Interviewer: The target is a LytTR family transcriptional regulator from Paenibacillus: MKIRVQIDESIEEDEIIIRSRELNAEIQRLLEQIQLLQQFTLRHMIGTAEDRQYVLDVKDISYFETQGDYVYAVQGRKQYRLSFRLYELEQQLPQDRFMRISKSVILNIGNIAHIEPTLGTPFLAKLRDGAESVYISRQYIKALRHKIMGG

The starting minibinder has 70 residues: MKRKNYIDLRVYVSLLDKIPYYNARLEEIAEEIARVGEGADELIKEWYETNAKYSKAIAELKELIEEALQ

Where does it sit?

Designer: Its two helices cover target Phe40, Arg43 to Ile46, Phe84, Gln91 and Gln92, among others. All structures and binding outcomes here are computed, not measured. Each variant is built on and compared with the reference, the best design so far.

Interviewer: What does Ala30Lys/Lys62Asn do?

Designer: Binder Ala30, in the first helix, rests against target His44; binder Lys62, in the second, grazes target Gln91. Predicted binding is weaker, with no reliable pose to explain why.

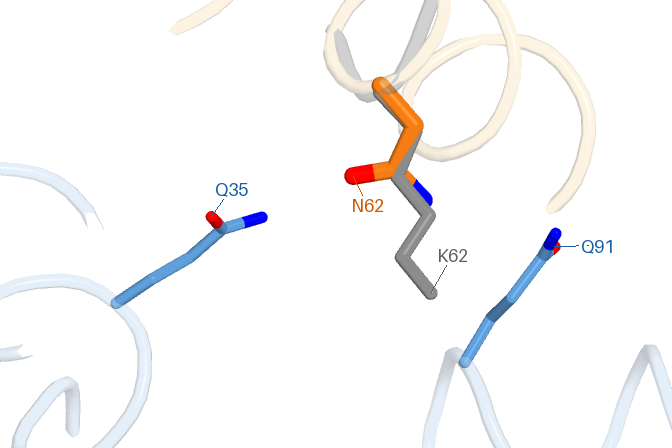
Lys62Asn near target Gln35 and Gln91, with the old side chain gray, the new orange and target residues blue. In every panel, a dashed line is a polar contact in that particular model; the description keeps to bonds found in a majority of the models.

Interviewer: And Ile65Leu/Ala68Glu?

Designer: Neither second-helix residue touches the target consistently. Predicted binding is about unchanged, so the reference stays. The glutamate only brushes target Ile3.

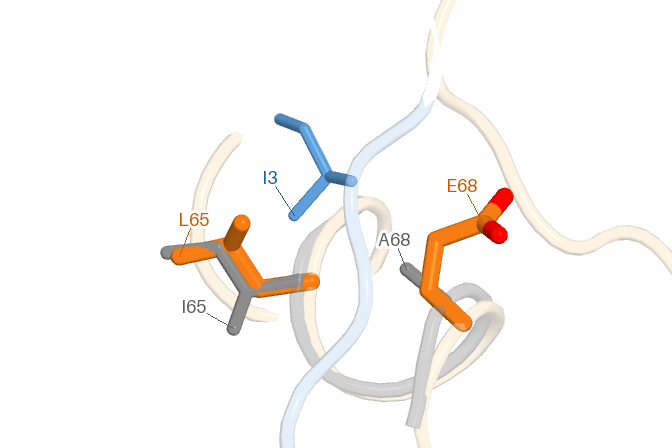
Ile65Leu/Ala68Glu with target Ile3.

Interviewer: Glu27Tyr/Ala30Val?

Designer: Binder Glu27 forms a salt bridge with target Arg43 and hydrogen-bonds to target His44, the alanine's partner. Predicted binding weakens. The pose is uncertain, but losing the charge pair may contribute.

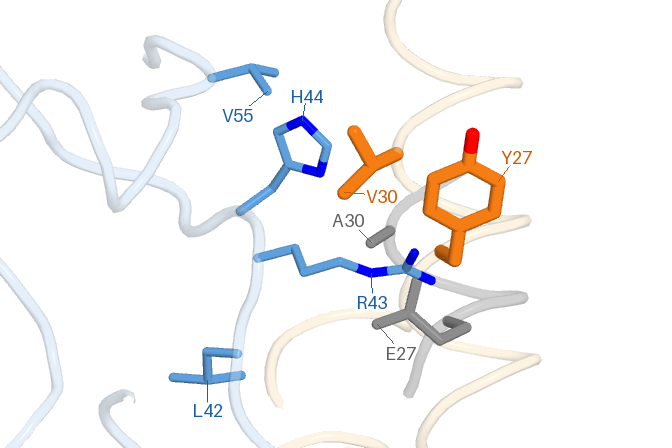
Glu27Tyr/Ala30Val with target Arg43 and His44.

Interviewer: What about Leu9Tyr/Ile58Lys?

Designer: Leu9, on the binder's strand, has no steady partner; binder Ile58 touches target Gln91. Predicted binding is stronger, and this becomes the reference. The pose shifts: binder residues 7, 9 and 11 pair backbones with target Ser20, Ile18 and Ile16, while the lysine hydrogen-bonds to the target backbone at Gln38, Phe40 and Gln91. Its flexible, amine-tipped chain plausibly suits those carbonyls, though neither substitution is isolated.

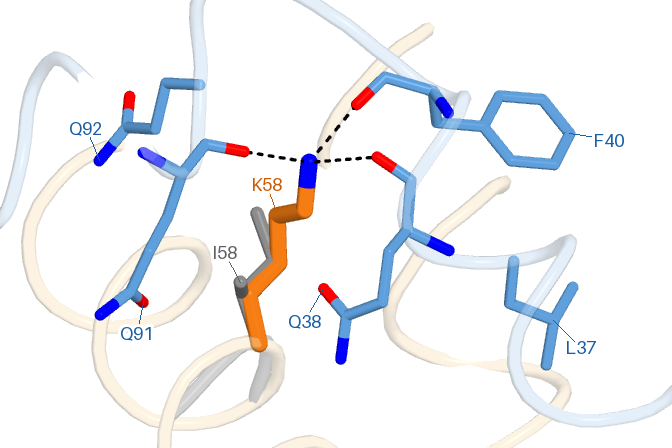
Ile58Lys with target Gln38, Phe40 and Gln91.

Interviewer: Ile7Ala/Pro20Val?

Designer: Binder Ile7 pairs with target Ser20 and touches target Glu22 and Leu23; the first-helix proline lies against target Phe40. Predicted binding is much weaker. No dependable pose emerges, and disturbed packing at either site could be responsible.

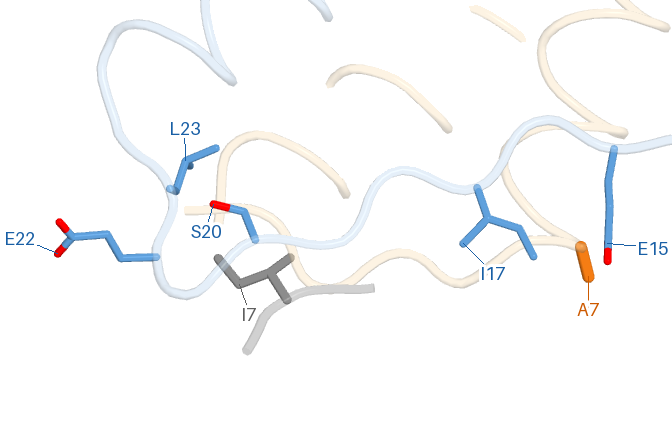
Ile7Ala with target Ser20, Glu22 and Leu23.

Interviewer: How does Ile7Phe/Asn23His fare?

Designer: The isoleucine pairs with target Ser20; binder Asn23 contacts target Phe40 and the backbone of target Thr41. The variant has weaker predicted binding. Histidine keeps both contacts, whereas phenylalanine loses the pairing and meets target Leu30, suggesting its ring fits poorly.

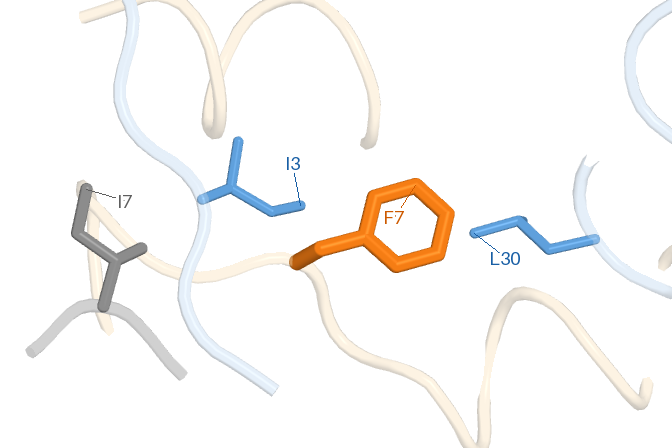
Ile7Phe with target Ile3 and Leu30.

Interviewer: Ile7Lys/Tyr54Arg?

Designer: Besides that isoleucine, this replaces binder Tyr54, which hydrogen-bonds to target Phe40's backbone and touches target Gln92. Predicted binding is weaker. Lysine keeps the strand pairing and arginine bonds to target Gln92, but binder Ile19 and Pro20 leave target Phe40. Charge may suit these partly nonpolar surroundings poorly.

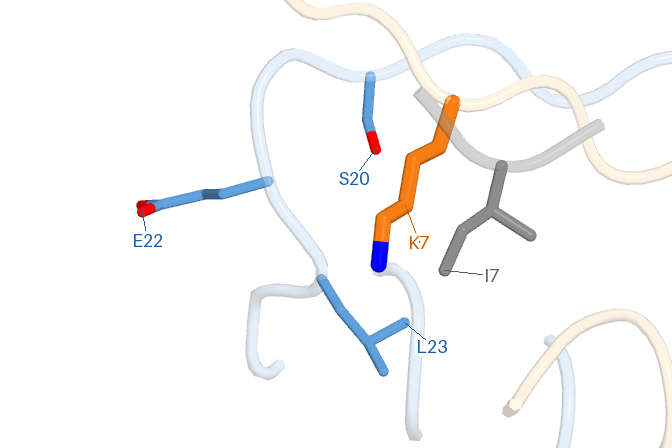
Ile7Lys with target Ser20, Glu22 and Leu23.

Interviewer: And Asn23Phe/Trp47Asn?

Designer: Binder Asn23 bonds to target Thr41, and the second-helix tryptophan nestles against target Met45, Ile46 and Phe84. Predicted binding is far weaker, without a trustworthy pose. Losing a hydrogen bond and a broad nonpolar surface is a likely cause.

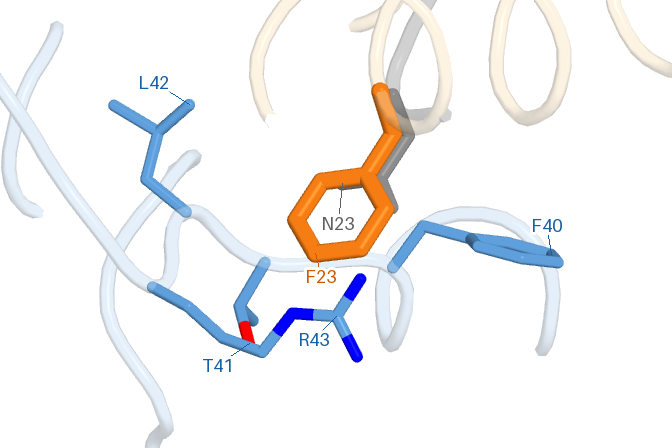
Asn23Phe with target Phe40 and Thr41.

Interviewer: Val11His/Tyr48Asn?

Designer: Binder Val11 pairs with target Ile16; binder Tyr48 touches target Ile46 and Ser83 and hydrogen-bonds to target Gln53. Much weaker binding is predicted. The placement is unresolved, though asparagine probably cannot replace the ring's packing.

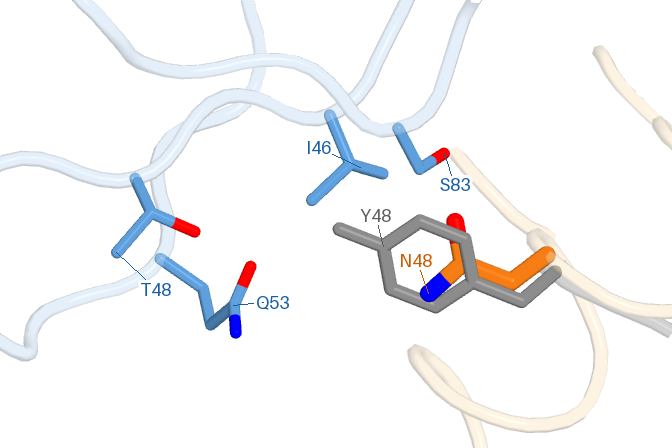
Tyr48Asn with target Ile46, Gln53 and Ser83.

Interviewer: What happens with Tyr6Trp/Ile7Ser?

Designer: Tyr6, in a binder loop, skims target Arg19 to Arg21, beside the isoleucine paired with target Ser20. Predicted binding holds about level, and the reference stays. Tryptophan lies against target Ile17 and Arg19, perhaps offsetting serine's lack of steady contact.

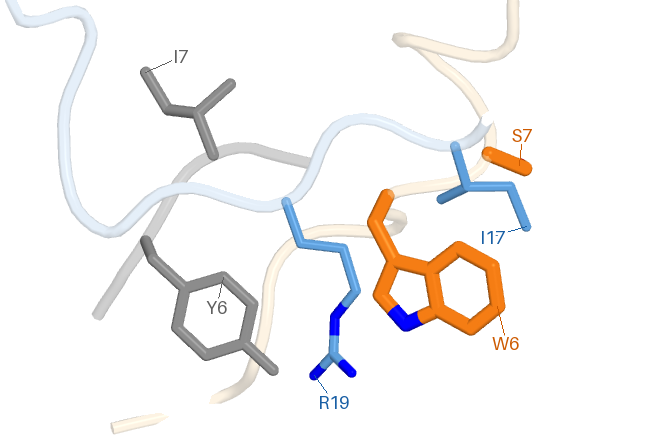
Tyr6Trp/Ile7Ser with target Ile17 and Arg19.

Interviewer: Pro20Val/Ala30Ile?

Designer: The original residues touch target Phe40 and His44, respectively. Predicted binding weakens sharply, leaving no credible pose. Both Pro20Val variants fare badly, which hints that proline matters, but crowding at binder position 30 is also possible.

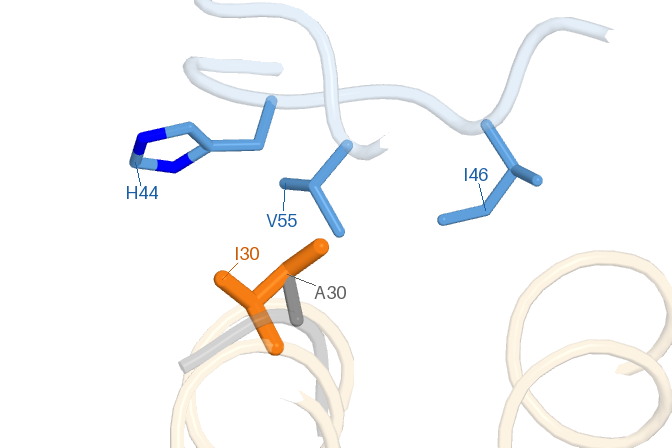
Ala30Ile with target His44, Ile46 and Val55.

Interviewer: Leu61Ile/Leu69Lys?

Designer: In the second helix, binder Leu61 meets target Leu37 and Gln38, and binder Leu69 meets target Leu23, Gln28 and Leu31. Predicted binding is weaker. The binder shifts and loses strand bonds; isoleucine disengages and lysine reaches target Val5. The target's leucines probably prefer a nonpolar partner.

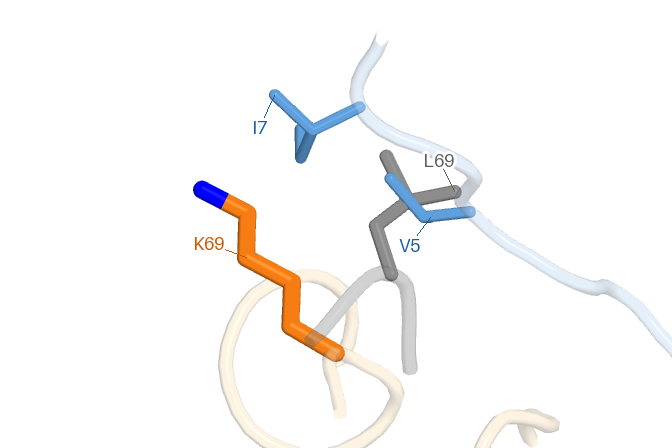
Leu69Lys with target Val5 and Ile7.

Interviewer: How about Val13Tyr/Ser14Lys?

Designer: At the first helix's start, binder Val13 pairs with target Asp14 and touches target Glu15 and Ile16; the serine hydrogen-bonds to target Glu13. Predicted binding comes out weaker. The pose moves and neither replacement holds a contact, so larger residues may disrupt the adjoining strand pairing.

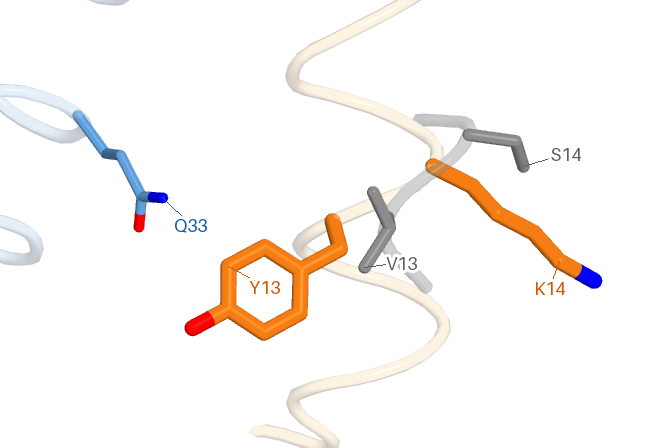
Val13Tyr/Ser14Lys with target Gln33.

Interviewer: Leu61Phe/Ile65Trp?

Designer: The leucine touches target Leu37 and Gln38, the isoleucine target Leu31 and Gln35. Predicted binding is much weaker. Without a reliable pose, I can only suspect that the rings crowd this target helix.

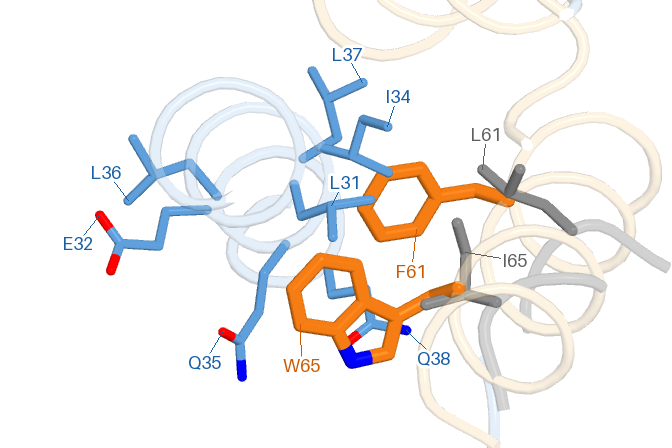
Leu61Phe/Ile65Trp with target Leu31, Gln35, Leu37 and Gln38.

Interviewer: And Ser14His/Lys58Thr?

Designer: The serine bonds to target Glu13, the lysine to the target backbone at Gln38, Phe40 and Gln91. This pair gives far weaker predicted binding and no settled pose. Threonine is probably too short to reach those carbonyls, though histidine may also hurt.

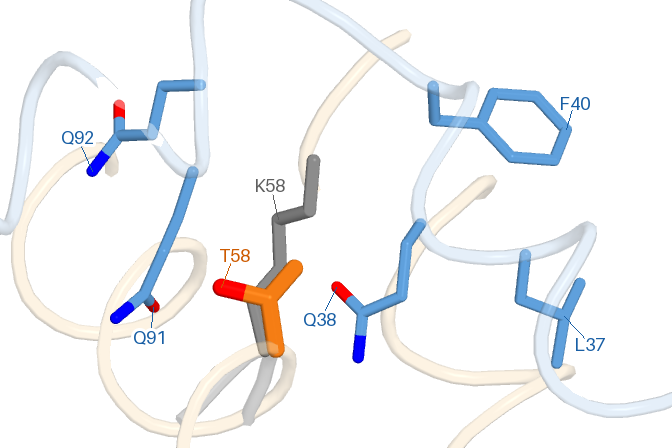
Lys58Thr with target Gln38, Phe40 and Gln91.

Interviewer: Arg10His/Leu16Val?

Designer: Binder Arg10 lies across target Glu15 and Ile17; binder Leu16 touches target Leu37. Predicted binding is much weaker. The arrangement is uncertain, but both shorter replacements might fail to reach their partners.

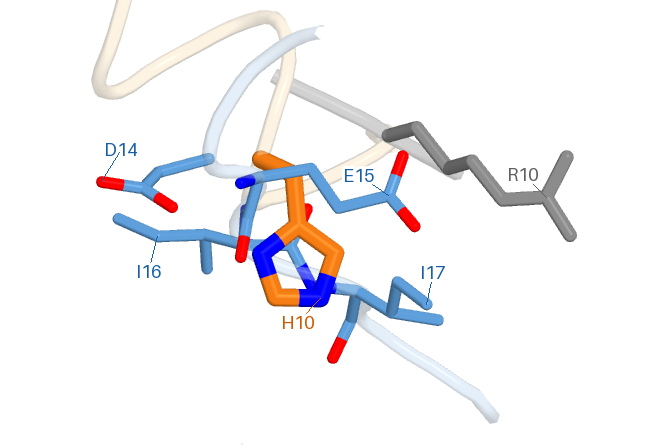
Arg10His with target Glu15 and Ile17.

Interviewer: What about Tyr9Leu/Ser55Met?

Designer: Binder Tyr9 pairs with target Ile18, and the second-helix serine hydrogen-bonds to target Gln92. Predicted binding strengthens, making this the reference. The restored leucine keeps the backbone bond, so that pairing needs no tyrosine, and adds packing against target Ile18. Methionine lies along target Glu88 and Gln92. Extra packing at either site could explain the gain.

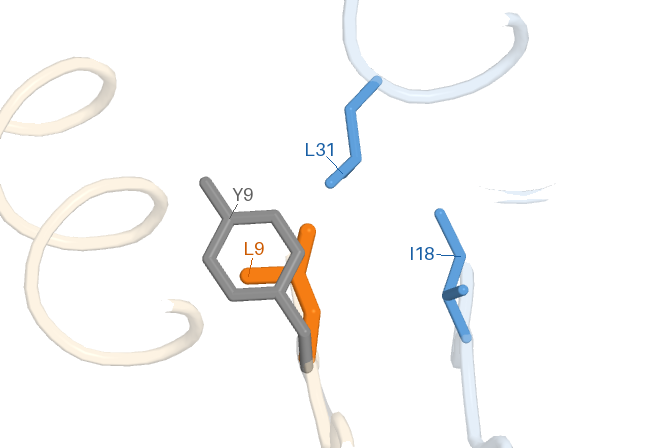
Tyr9Leu with target Ile18 and Leu31.

Interviewer: Ile7Val/Tyr54Phe?

Designer: The isoleucine now touches target Ile27 and Leu31 as well as target Ser20; the tyrosine bonds to target Phe40's backbone. Predicted binding is far stronger, and both substitutions enter the reference. Valine keeps the pairing and fits against target Leu23 and Ile27, while phenylalanine packs against target Phe40. A better nonpolar fit seems likely, with the credit shared or belonging to either.

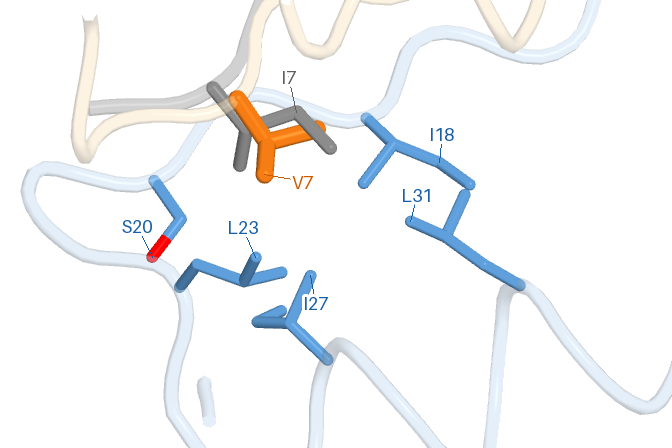
Ile7Val with target Ser20, Leu23 and Ile27.

Interviewer: Val7Gln/Ala30Phe?

Designer: That valine sits against target Leu23 and Ile27, while the alanine lightly contacts target His44 and Val55. Predicted binding is far weaker, with no convincing pose. Polarity at the first site or bulk at the second may be responsible.

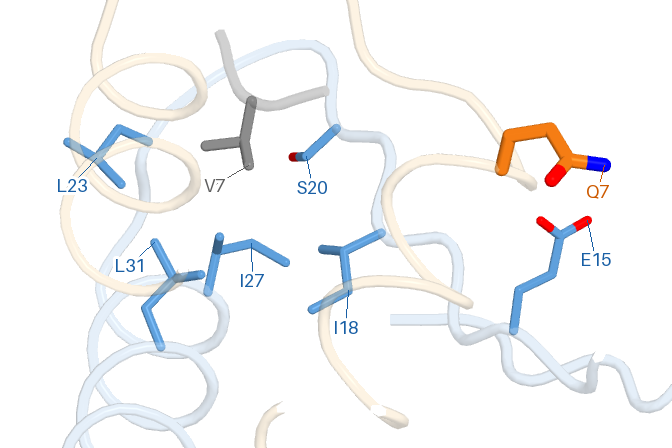
Val7Gln with target Ser20, Leu23 and Ile27.

Interviewer: Which design ranks highest overall?

Designer: The one carrying Ile7Val/Tyr54Phe/Ser55Met/Ile58Lys, with far stronger predicted binding than the start: MKRKNYVDLRVYVSLLDKIPYYNARLEEIAEEIARVGEGADELIKEWYETNAKFMKAKAELKELIEEALQ

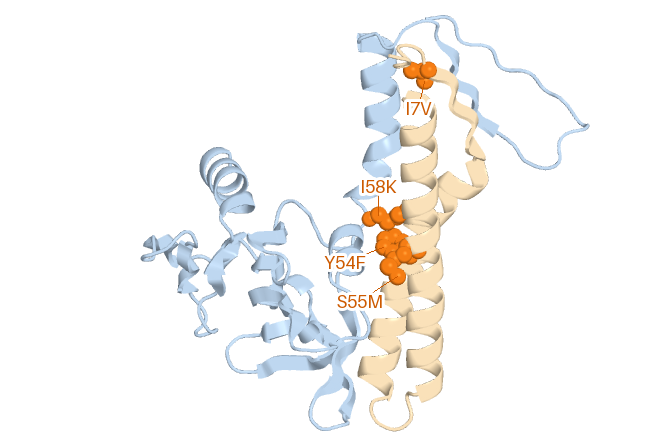
The final complex, with the target pale blue, the binder pale orange and side chains differing from the start as orange spheres.

Interviewer: What does this target want from a binder?

Designer: The predictions favor a strand that pairs with target Ile16, Ile18 and Ser20, with compact nonpolar side chains at binder positions 7 and 9. They favor surrounding target Phe40 with binder Ile19, Pro20, Asn23 and Phe54, and covering target Ile46 and Phe84 with the binder's aromatic Trp47 and Tyr48. Binder Met55, Leu61, Ile65 and Leu69 extend the nonpolar packing. Binder Lys58 reaches backbone carbonyls, while binder Arg10 and Glu27 form salt bridges with target Glu15 and Arg43.

They disfavor enlarging binder Ala30, Val13 or Ser14, putting rings at binder positions 61 and 65, shrinking the aromatics at 47 and 48, and adding charge at 7, 54 or 69. Because the substitutions come in pairs, each single-position preference remains an inference.